Pectinesterase inhibitor domain and an antibody Fv: questions and answers on a designed interface

What is being designed, and against what? The starting design is an antibody Fv, a VH paired with a VL, and it sits on a helical face of a pectinesterase inhibitor domain-containing protein from Pentapetalae. Everything here is computed, structures and outcomes alike: binding is predicted from a model's score of the interface, and nothing has been measured.

Target: MISIRLIRYNVTDTRCNVKILLKDKNLDPYVRRCLMDCFELYSDAITSIKLAMKSYNTKKFYDANIQISSIMDAATTCEDGFKEKDDVVSPLTKKNEITFQLSAVTLSVMNLIKNNV
Starting design: VH: QVQLQESGPGLVKPSETLSLTCTVSGGSMGNARLSWIRQPPGKGLEWIGYIKHAGYETYNPSLKSRVTISVDTAKNQFSLNLNSVTAADTAVYYCARSGSRVRSPNGPGRRDHVWGQGTPVTVSS VL: DIVMTQSPLSLPVTPGEPASMSCRSSQSFLDEDDFDTLDWYLQKPGQSPQLLIYLASNQASGVSDRFSGSGSGTNFTLKISRVEAEDVGVYYCMQRYGPTRTFGPGTKVDIK

In silico complex, binder last:
Amino acid sequence: MISIRLIRYNVTDTRCNVKILLKDKNLDPYVRRCLMDCFELYSDAITSIKLAMKSYNTKKFYDANIQISSIMDAATTCEDGFKEKDDVVSPLTKKNEITFQLSAVTLSVMNLIKNNV
Amino acid sequence: QVQLQESGPGLVKPSETLSLTCTVSGGSMGNARLSWIRQPPGKGLEWIGYIKHAGYETYNPSLKSRVTISVDTAKNQFSLNLNSVTAADTAVYYCARSGSRVRSPNGPGRRDHVWGQGTPVTVSS
Amino acid sequence: DIVMTQSPLSLPVTPGEPASMSCRSSQSFLDEDDFDTLDWYLQKPGQSPQLLIYLASNQASGVSDRFSGSGSGTNFTLKISRVEAEDVGVYYCMQRYGPTRTFGPGTKVDIK
């Protein structure tokens, strides 16, 4: 399924972007901690999307669904961290939105596949 | 707010299977690593393994052939099975939940790490 | 497998004074793309371990600013700027390089 491949690309790209942002020595300490959390969340998301691809290819759609759901939660958790402090702007809002939307579409398509078995 | 509690038998016979359950309360198991760690009497900590969700498990290589960690989302629990126990498996067993975030008035970005109280297990005939 | 060592194994301290302990791993970072994936835990007498420092230098939730972590590669240090009686216990470093986790043997901190 092409949407799973798009998730893999997007989570990999987002993790790379987070690491680039973390090279800035002058980051606000709060922003740095949020970015370190996001780095861990997206590192796990890369593992989860690889597991989802394997599960999908072996027709284990419930297992793939669990993996995709964890990726969607990673995106919201990463973004919500920045929003909990009033004067902080997330540098990852667009990338987190794309991850969430791709995950949501993938879950919807997989639900249609399960129901047509 | 999230609390963990180990449960299971405190005495297990050699060659049998040690089975422990960790009950998570005050929140969901969520997007977190659900771990088992043990501590033999008078010794240091030994990581046994963790699970994030079904199909995402990792184990200590020295125990991998004997250990299974599983999750029961409906009961908000995760479990440890350790097969073929010996006296060397006598320890206090801890469950732990670690995530990348804790929601609080002081903001995110701090790692949460909640441990159970620990449950002593003796392997003896 | 990664071997972790800590020194000293026993650290007598005096309240009000600074304290320092070290942790070494048998292997350095994997690639320049990874962080120093080393955490510090404190196990107070009769209690479960608690996280103090994650990723070498970041304070965990609710941890006093008296605790600081530093180091990179194979050598890491935990410092207490002013020791208090409540700091007594065993301090463990733990590495989480790759998929597995390894605790060090611990540094036991006691009042002189």

How does the starting design sit? Binder residues carry the prefix H: or L: and are numbered sequentially along each chain; residues without a prefix belong to the target. The heavy chain supplies most of the contacts, and many are charged. H:Arg33 and H:Lys52 form salt bridges with Asp44, while H:Arg111 pairs with Glu40. H:Arg101 and H:Arg103 reach Glu84, and H:Arg103 also pairs with Asp80. H:His53 and H:Tyr56 lie against Ile66, Gln67, Thr47 and Leu51. On the light chain, L:Asp33 pairs with Lys19, L:Phe35 rests on Leu22 and Phe39, and L:Leu55 and L:Asn58 meet Met36.

1. What does a lysine do in place of a small glycine in CDR-H3, as H:G107K? Predicted binding stays about the same, so the template is unchanged. H:Gly107 only grazes Tyr30 and Glu84, and H:Lys107 makes no lasting contact with the target. The new side chain probably points into solvent, where its charge has little to act on.

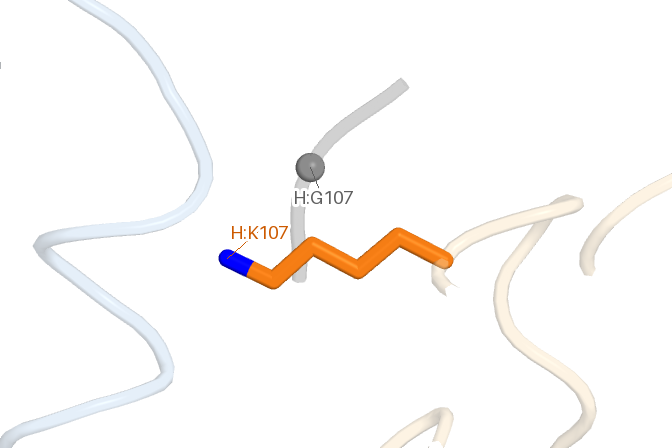
H:G107K, with the old side chain in gray, the new one in orange and target residues in blue, though none is close enough to be drawn. The close-ups each come from a single predicted structure, whose polar contacts are dashed; the text goes by what most predictions agree on, which may be fewer bonds.

2. What if the CDR-H3 serine at position 100 loses its side chain, as H:S100G? This variant is predicted to strengthen binding, and it becomes the template. H:Ser100 lies against Asp37 and Leu41, and H:Gly100 gives up both contacts. Nearby, H:Arg101 gains packing on Asp80 while H:Arg103 loses its salt bridge there. The contact changes don't account for the gain; the extra freedom glycine gives the loop is one possible reason.

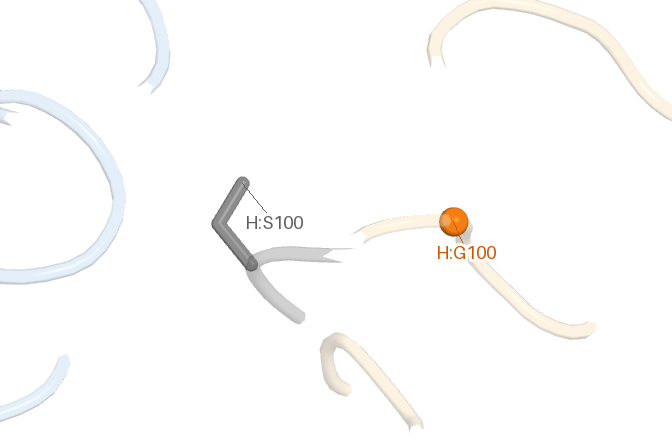
H:S100G, with the old binder laid onto the new pose and no target residue close enough to be drawn.

3. How does the template respond to H:A54W in CDR-H2 combined with L:R96K in CDR-L3? The modelled interface deteriorates badly, and the template stays. H:Ala54 lightly touches Ile66 and Gln67, and L:Arg96 forms a salt bridge with Glu40. The variant's binding pose is too uncertain for its new contacts to be read. Tryptophan is far bulkier than alanine and may not fit, but the pair of substitutions leaves the blame undivided.

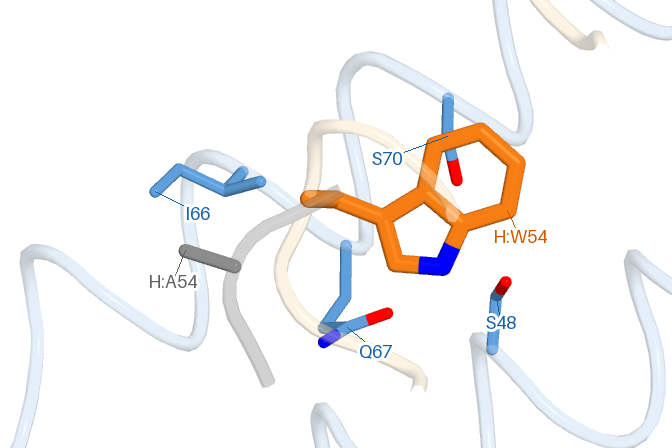
H:A54W, with the variant laid onto the earlier design's pose, near the target's Ser48, Ile66, Gln67 and Ser70.

4. Can the light chain take L:F35Q in CDR-L1 together with L:Y54L in the framework? Predicted binding is essentially unchanged, and the template is kept. L:Phe35 packs against Leu22 and Phe39, whereas L:Gln35 meets Ile46; L:Tyr54 brushes Arg33 and Met36, whereas L:Leu54 lies on Glu40. The whole binder shifts. H:Lys52 loses its salt bridge with Asp44 and H:Tyr56 its hydrogen bond there, while H:His113 gains a hydrogen bond to Glu40. These gains and losses may roughly cancel.

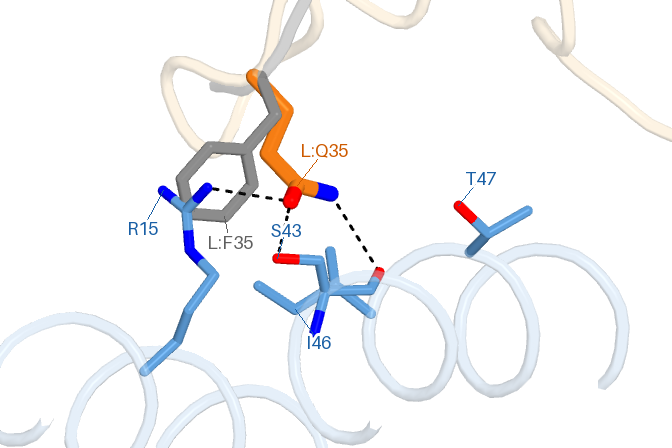
L:F35Q, with the old binder laid onto the new pose, near the target's Arg15, Ser43, Ile46 and Thr47.

5. What follows when the CDR-H2 lysine at position 52 becomes an aromatic residue, as H:K52Y? Binding is predicted to weaken greatly, so the template stands. H:Lys52 packs on Asp44 and forms a salt bridge with it. With tyrosine, the model finds no binding pose it can trust, so no replacement contacts can be described. Tyrosine has no positive charge to offer Asp44, which probably matters here.

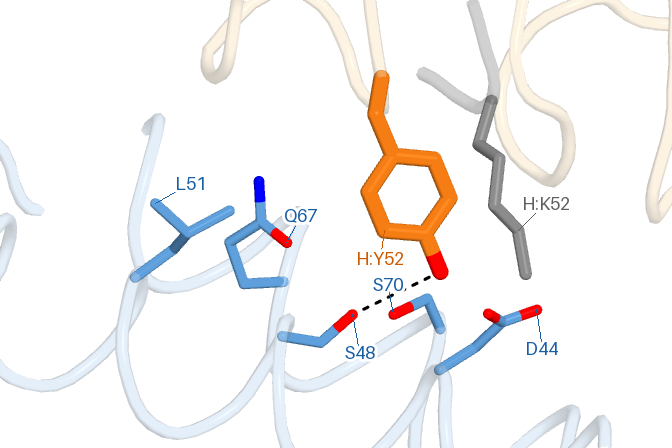
H:K52Y, near the target's Asp44, Ser48, Leu51, Gln67 and Ser70.

6. And if that same lysine becomes a flexible, uncharged side chain, as H:K52M? The variant is predicted to weaken binding, and the template remains. H:Met52 still rests against Asp44, but the salt bridge is gone. H:His53 also loses its packing on Ile66, and H:Tyr56 its hydrogen bond to Asp44. Methionine can fill much of the same space, so the missing charge is the likelier cause.

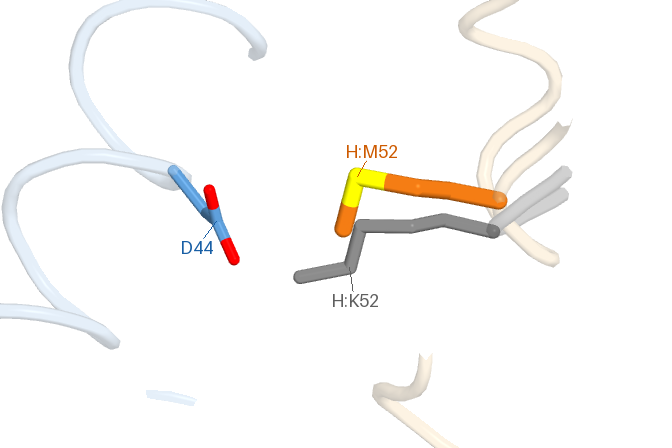
H:K52M, near the target's Asp44.

7. What does a charged residue bring to CDR-L1 at position 37, as L:T37K? The modelled interface improves, and the template now carries both H:S100G and L:T37K. Neither L:Thr37 nor L:Lys37 has a steady contact with the target. The changes appear on the heavy chain, where H:Asn31 packs on Leu41 and Asp73, and H:His53 on Ser48. How a light-chain substitution without contacts of its own would cause this isn't clear from the model.

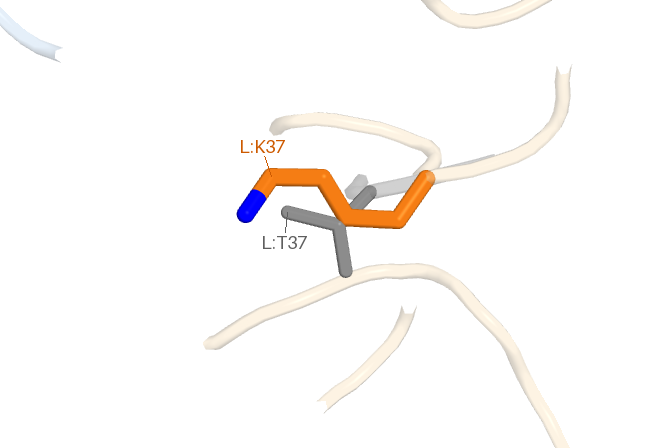
L:T37K, with no target residue close enough to be drawn.

8. How does the new template fare with L:F35I in CDR-L1 plus L:Q59R in CDR-L2? Binding is predicted to weaken greatly, and the template is retained. L:Ile35 still packs on Phe39, as L:Phe35 does, and L:Leu55 even gains packing on Met36. Position 59 has no steady target contact with either residue. The contacts therefore don't explain so large a loss, nor do they show which substitution causes it.

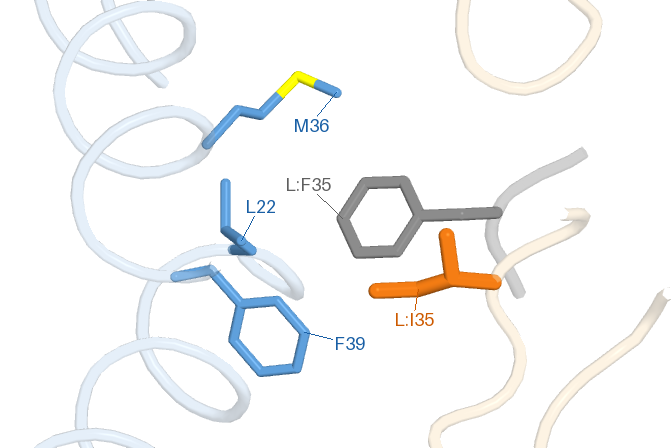
L:F35I, near the target's Leu22, Met36 and Phe39.

9. Does the changed template accept an aromatic ring at CDR-H2 position 52, as H:K52F? The modelled interface deteriorates, and the template holds. H:Phe52 packs on Asp44 and Thr47, but the salt bridge of H:Lys52 with Asp44 disappears. H:His53 gains Leu51, while H:Asn31 loses Leu41 and Asp73, and H:Arg33 its salt bridge with Glu40. As with methionine, extra packing doesn't seem to repay the lost charge.

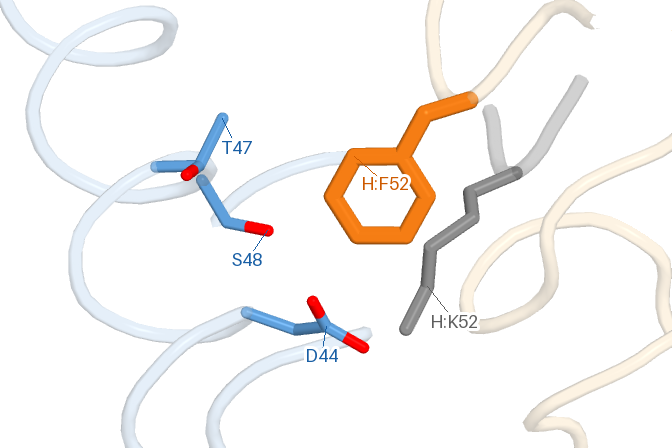
H:K52F, near the target's Asp44, Thr47 and Ser48.

10. What if the polar CDR-L2 residue at position 58 turns nonpolar, as L:N58V? This variant is predicted to weaken binding, leaving the template in place. L:Asn58 only skims Met36; L:Val58 packs on both Arg33 and Met36. Elsewhere H:Arg110 gains a salt bridge with Glu84, but H:Arg33 loses its own with Glu40, and H:Asn31 and H:Pro108 each lose a packing contact. Placing a nonpolar side chain against the charged Arg33 may be part of the cost.

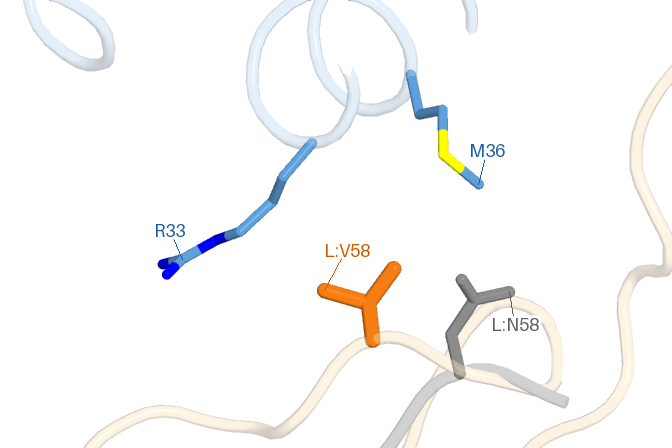
L:N58V, near the target's Arg33 and Met36.

11. What becomes of the interface with H:R33F in CDR-H1 and H:G55A in CDR-H2? Binding is predicted to weaken greatly, and the template is untouched. H:Arg33 forms salt bridges with Glu40 and Asp44, while H:Phe33 merely grazes Asp44. H:Gly55 and H:Ala55 both make only light contacts. The binder shifts, and H:Asn31 and H:Lys52 lose packing. Phenylalanine can't pair with two acidic residues, a likely factor, although H:G55A isn't tested alone.

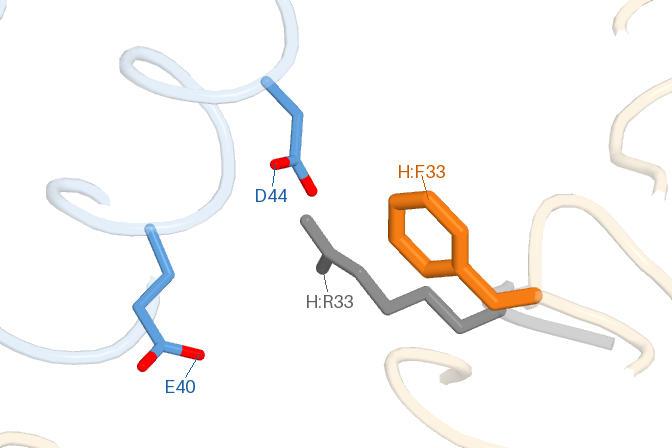
H:R33F, near the target's Glu40 and Asp44.

12. How does CDR-H3 behave with H:G100I and H:R110G together? The variant is predicted to strengthen binding and becomes the template, which also keeps L:T37K. H:Gly100 touches nothing steadily, whereas H:Ile100 packs on Asp37, Glu40, Leu41 and Thr77. H:Arg110 sits near the like-charged Arg33, and H:Gly110 only grazes Glu84. H:Asn31 gains a hydrogen bond to the backbone of Ser70, while H:Arg101 loses its salt bridge with Glu84. New packing and relief of like charge could both help, but their shares can't be separated.

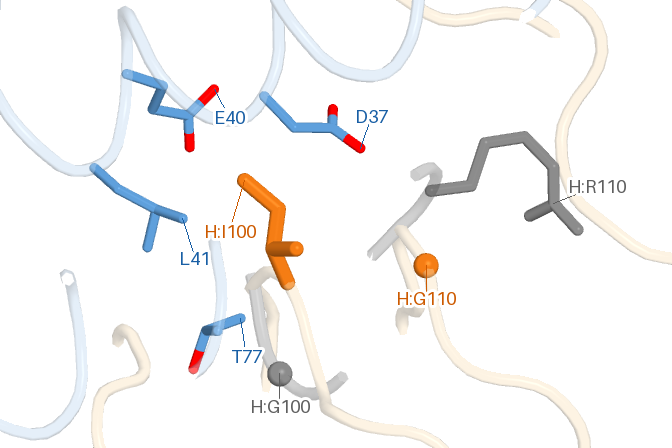
H:G100I and H:R110G, near the target's Asp37, Glu40, Leu41 and Thr77.

13. Are two CDR-H3 arginines replaceable, as H:R101W plus H:R111S? The modelled interface deteriorates, and the template stays. H:Arg101 only brushes Thr77, and H:Trp101 has no steady contact. H:Arg111 forms salt bridges with Asp37 and Glu40, while H:Ser111 barely reaches Glu40. The backbone hydrogen bond from H:Gly109 to Glu84 is also lost. Serine's lack of charge offers a plausible reason, though the tryptophan may contribute.

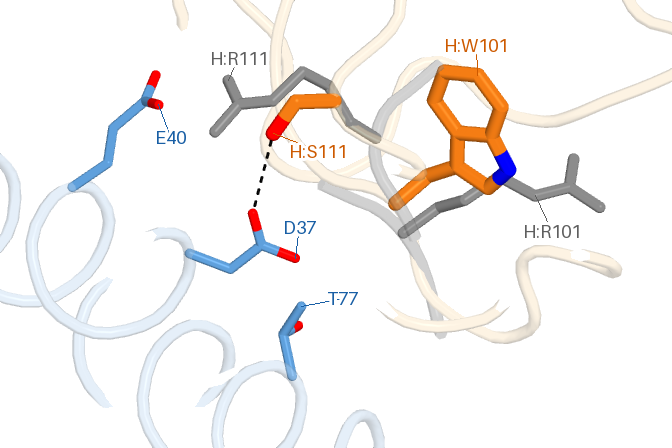
H:R111S and H:R101W, near the target's Asp37, Glu40 and Thr77.

14. What does another lysine add in CDR-L2, as L:A60K? Predicted binding barely changes, and the template is kept. Neither L:Ala60 nor L:Lys60 has a steady contact with the target, and no other contact changes. The added charge probably lies too far from the target to matter.

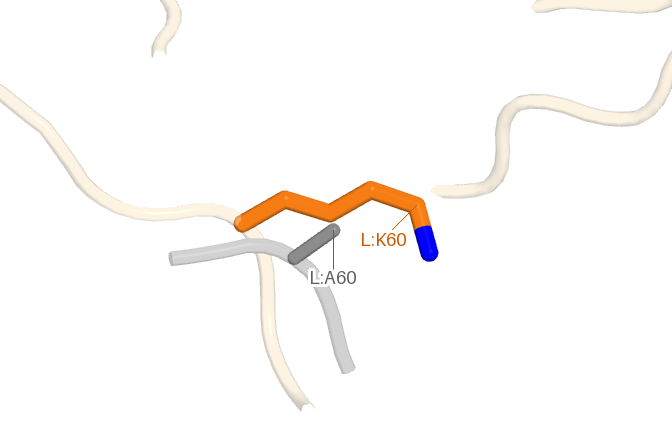
L:A60K, with no target residue close enough to be drawn.

15. Is one branched nonpolar side chain as good as another at CDR-H3 position 100, as H:I100L? The variant is predicted to weaken binding, so the template is unchanged. H:Leu100 keeps Asp37 and Leu41 but loses Glu40 and Thr77, and H:Val102 also lets go of Thr77. H:Arg103 gains a salt bridge with Glu84, apparently not enough to compensate. The two residues are equal in size but branch at different points, so shape is the likely difference.

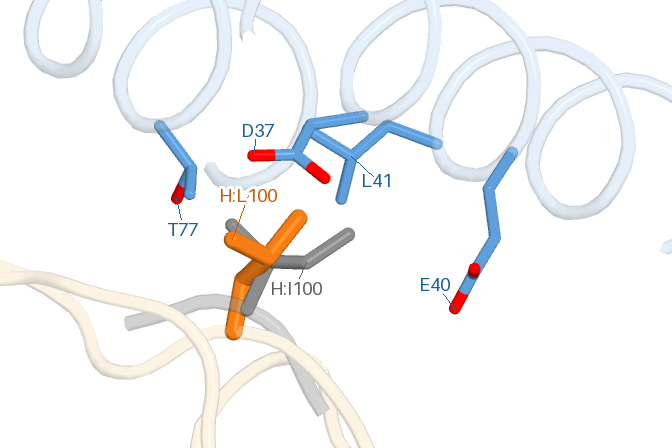
H:I100L, near the target's Asp37, Glu40, Leu41 and Thr77.

Which design stands at the end? It is the one from the twelfth question, carrying H:S100I (reached by way of glycine), H:R110G and L:T37K. It is predicted to bind far more strongly than the starting design.

Final design: VH: QVQLQESGPGLVKPSETLSLTCTVSGGSMGNARLSWIRQPPGKGLEWIGYIKHAGYETYNPSLKSRVTISVDTAKNQFSLNLNSVTAADTAVYYCARSGIRVRSPNGPGGRDHVWGQGTPVTVSS VL: DIVMTQSPLSLPVTPGEPASMSCRSSQSFLDEDDFDKLDWYLQKPGQSPQLLIYLASNQASGVSDRFSGSGSGTNFTLKISRVEAEDVGVYYCMQRYGPTRTFGPGTKVDIK

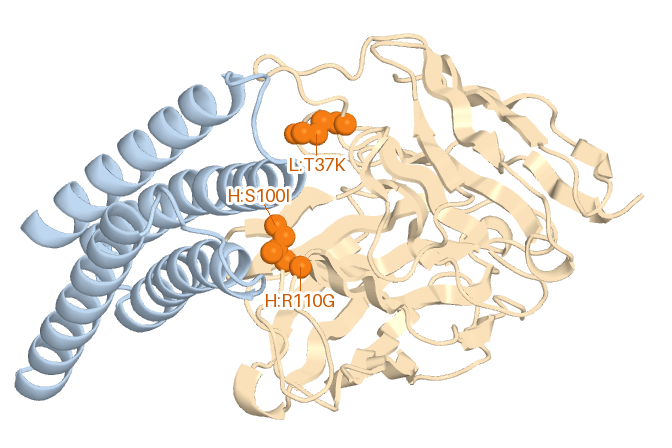
The whole final complex, with the target in pale blue, the binder in pale orange and the side chains that differ from the start as orange spheres.

What does this target want from a binder? Above all, the predictions favor positive charge facing its acidic residues. H:Lys52 is the clearest case: tyrosine, methionine and phenylalanine are each predicted to be worse, and none can pair with Asp44. H:Arg33, facing Asp44, and H:Arg111, facing Asp37 and Glu40, appear to play similar roles, but each was replaced only alongside another substitution. The same doubt covers L:Arg96, which pairs with Glu40.

Position H:100 favors a nonpolar side chain of the right shape. Isoleucine packs among Asp37, Glu40, Leu41 and Thr77, and leucine in the same setting is predicted to be worse. Glycine is predicted to beat the original serine, so contact count alone is a poor guide.

Around these, H:Asn31, H:His53 and H:Tyr56 supply polar contacts and packing in the final model, though none was varied. On the light chain, asparagine is favored over valine at L:58, and lysine over threonine at L:37 for reasons the contacts leave open. L:Phe35 remains unsettled, since its two replacements came with other substitutions and fared very differently.

What is best avoided? Neutral residues at H:52 come first. An arginine at H:110, near the target's Arg33, is also suspect, though its removal was never tested alone. Nor is positive charge useful everywhere: lysines at H:107 and L:60, without steady contacts, are predicted to change almost nothing.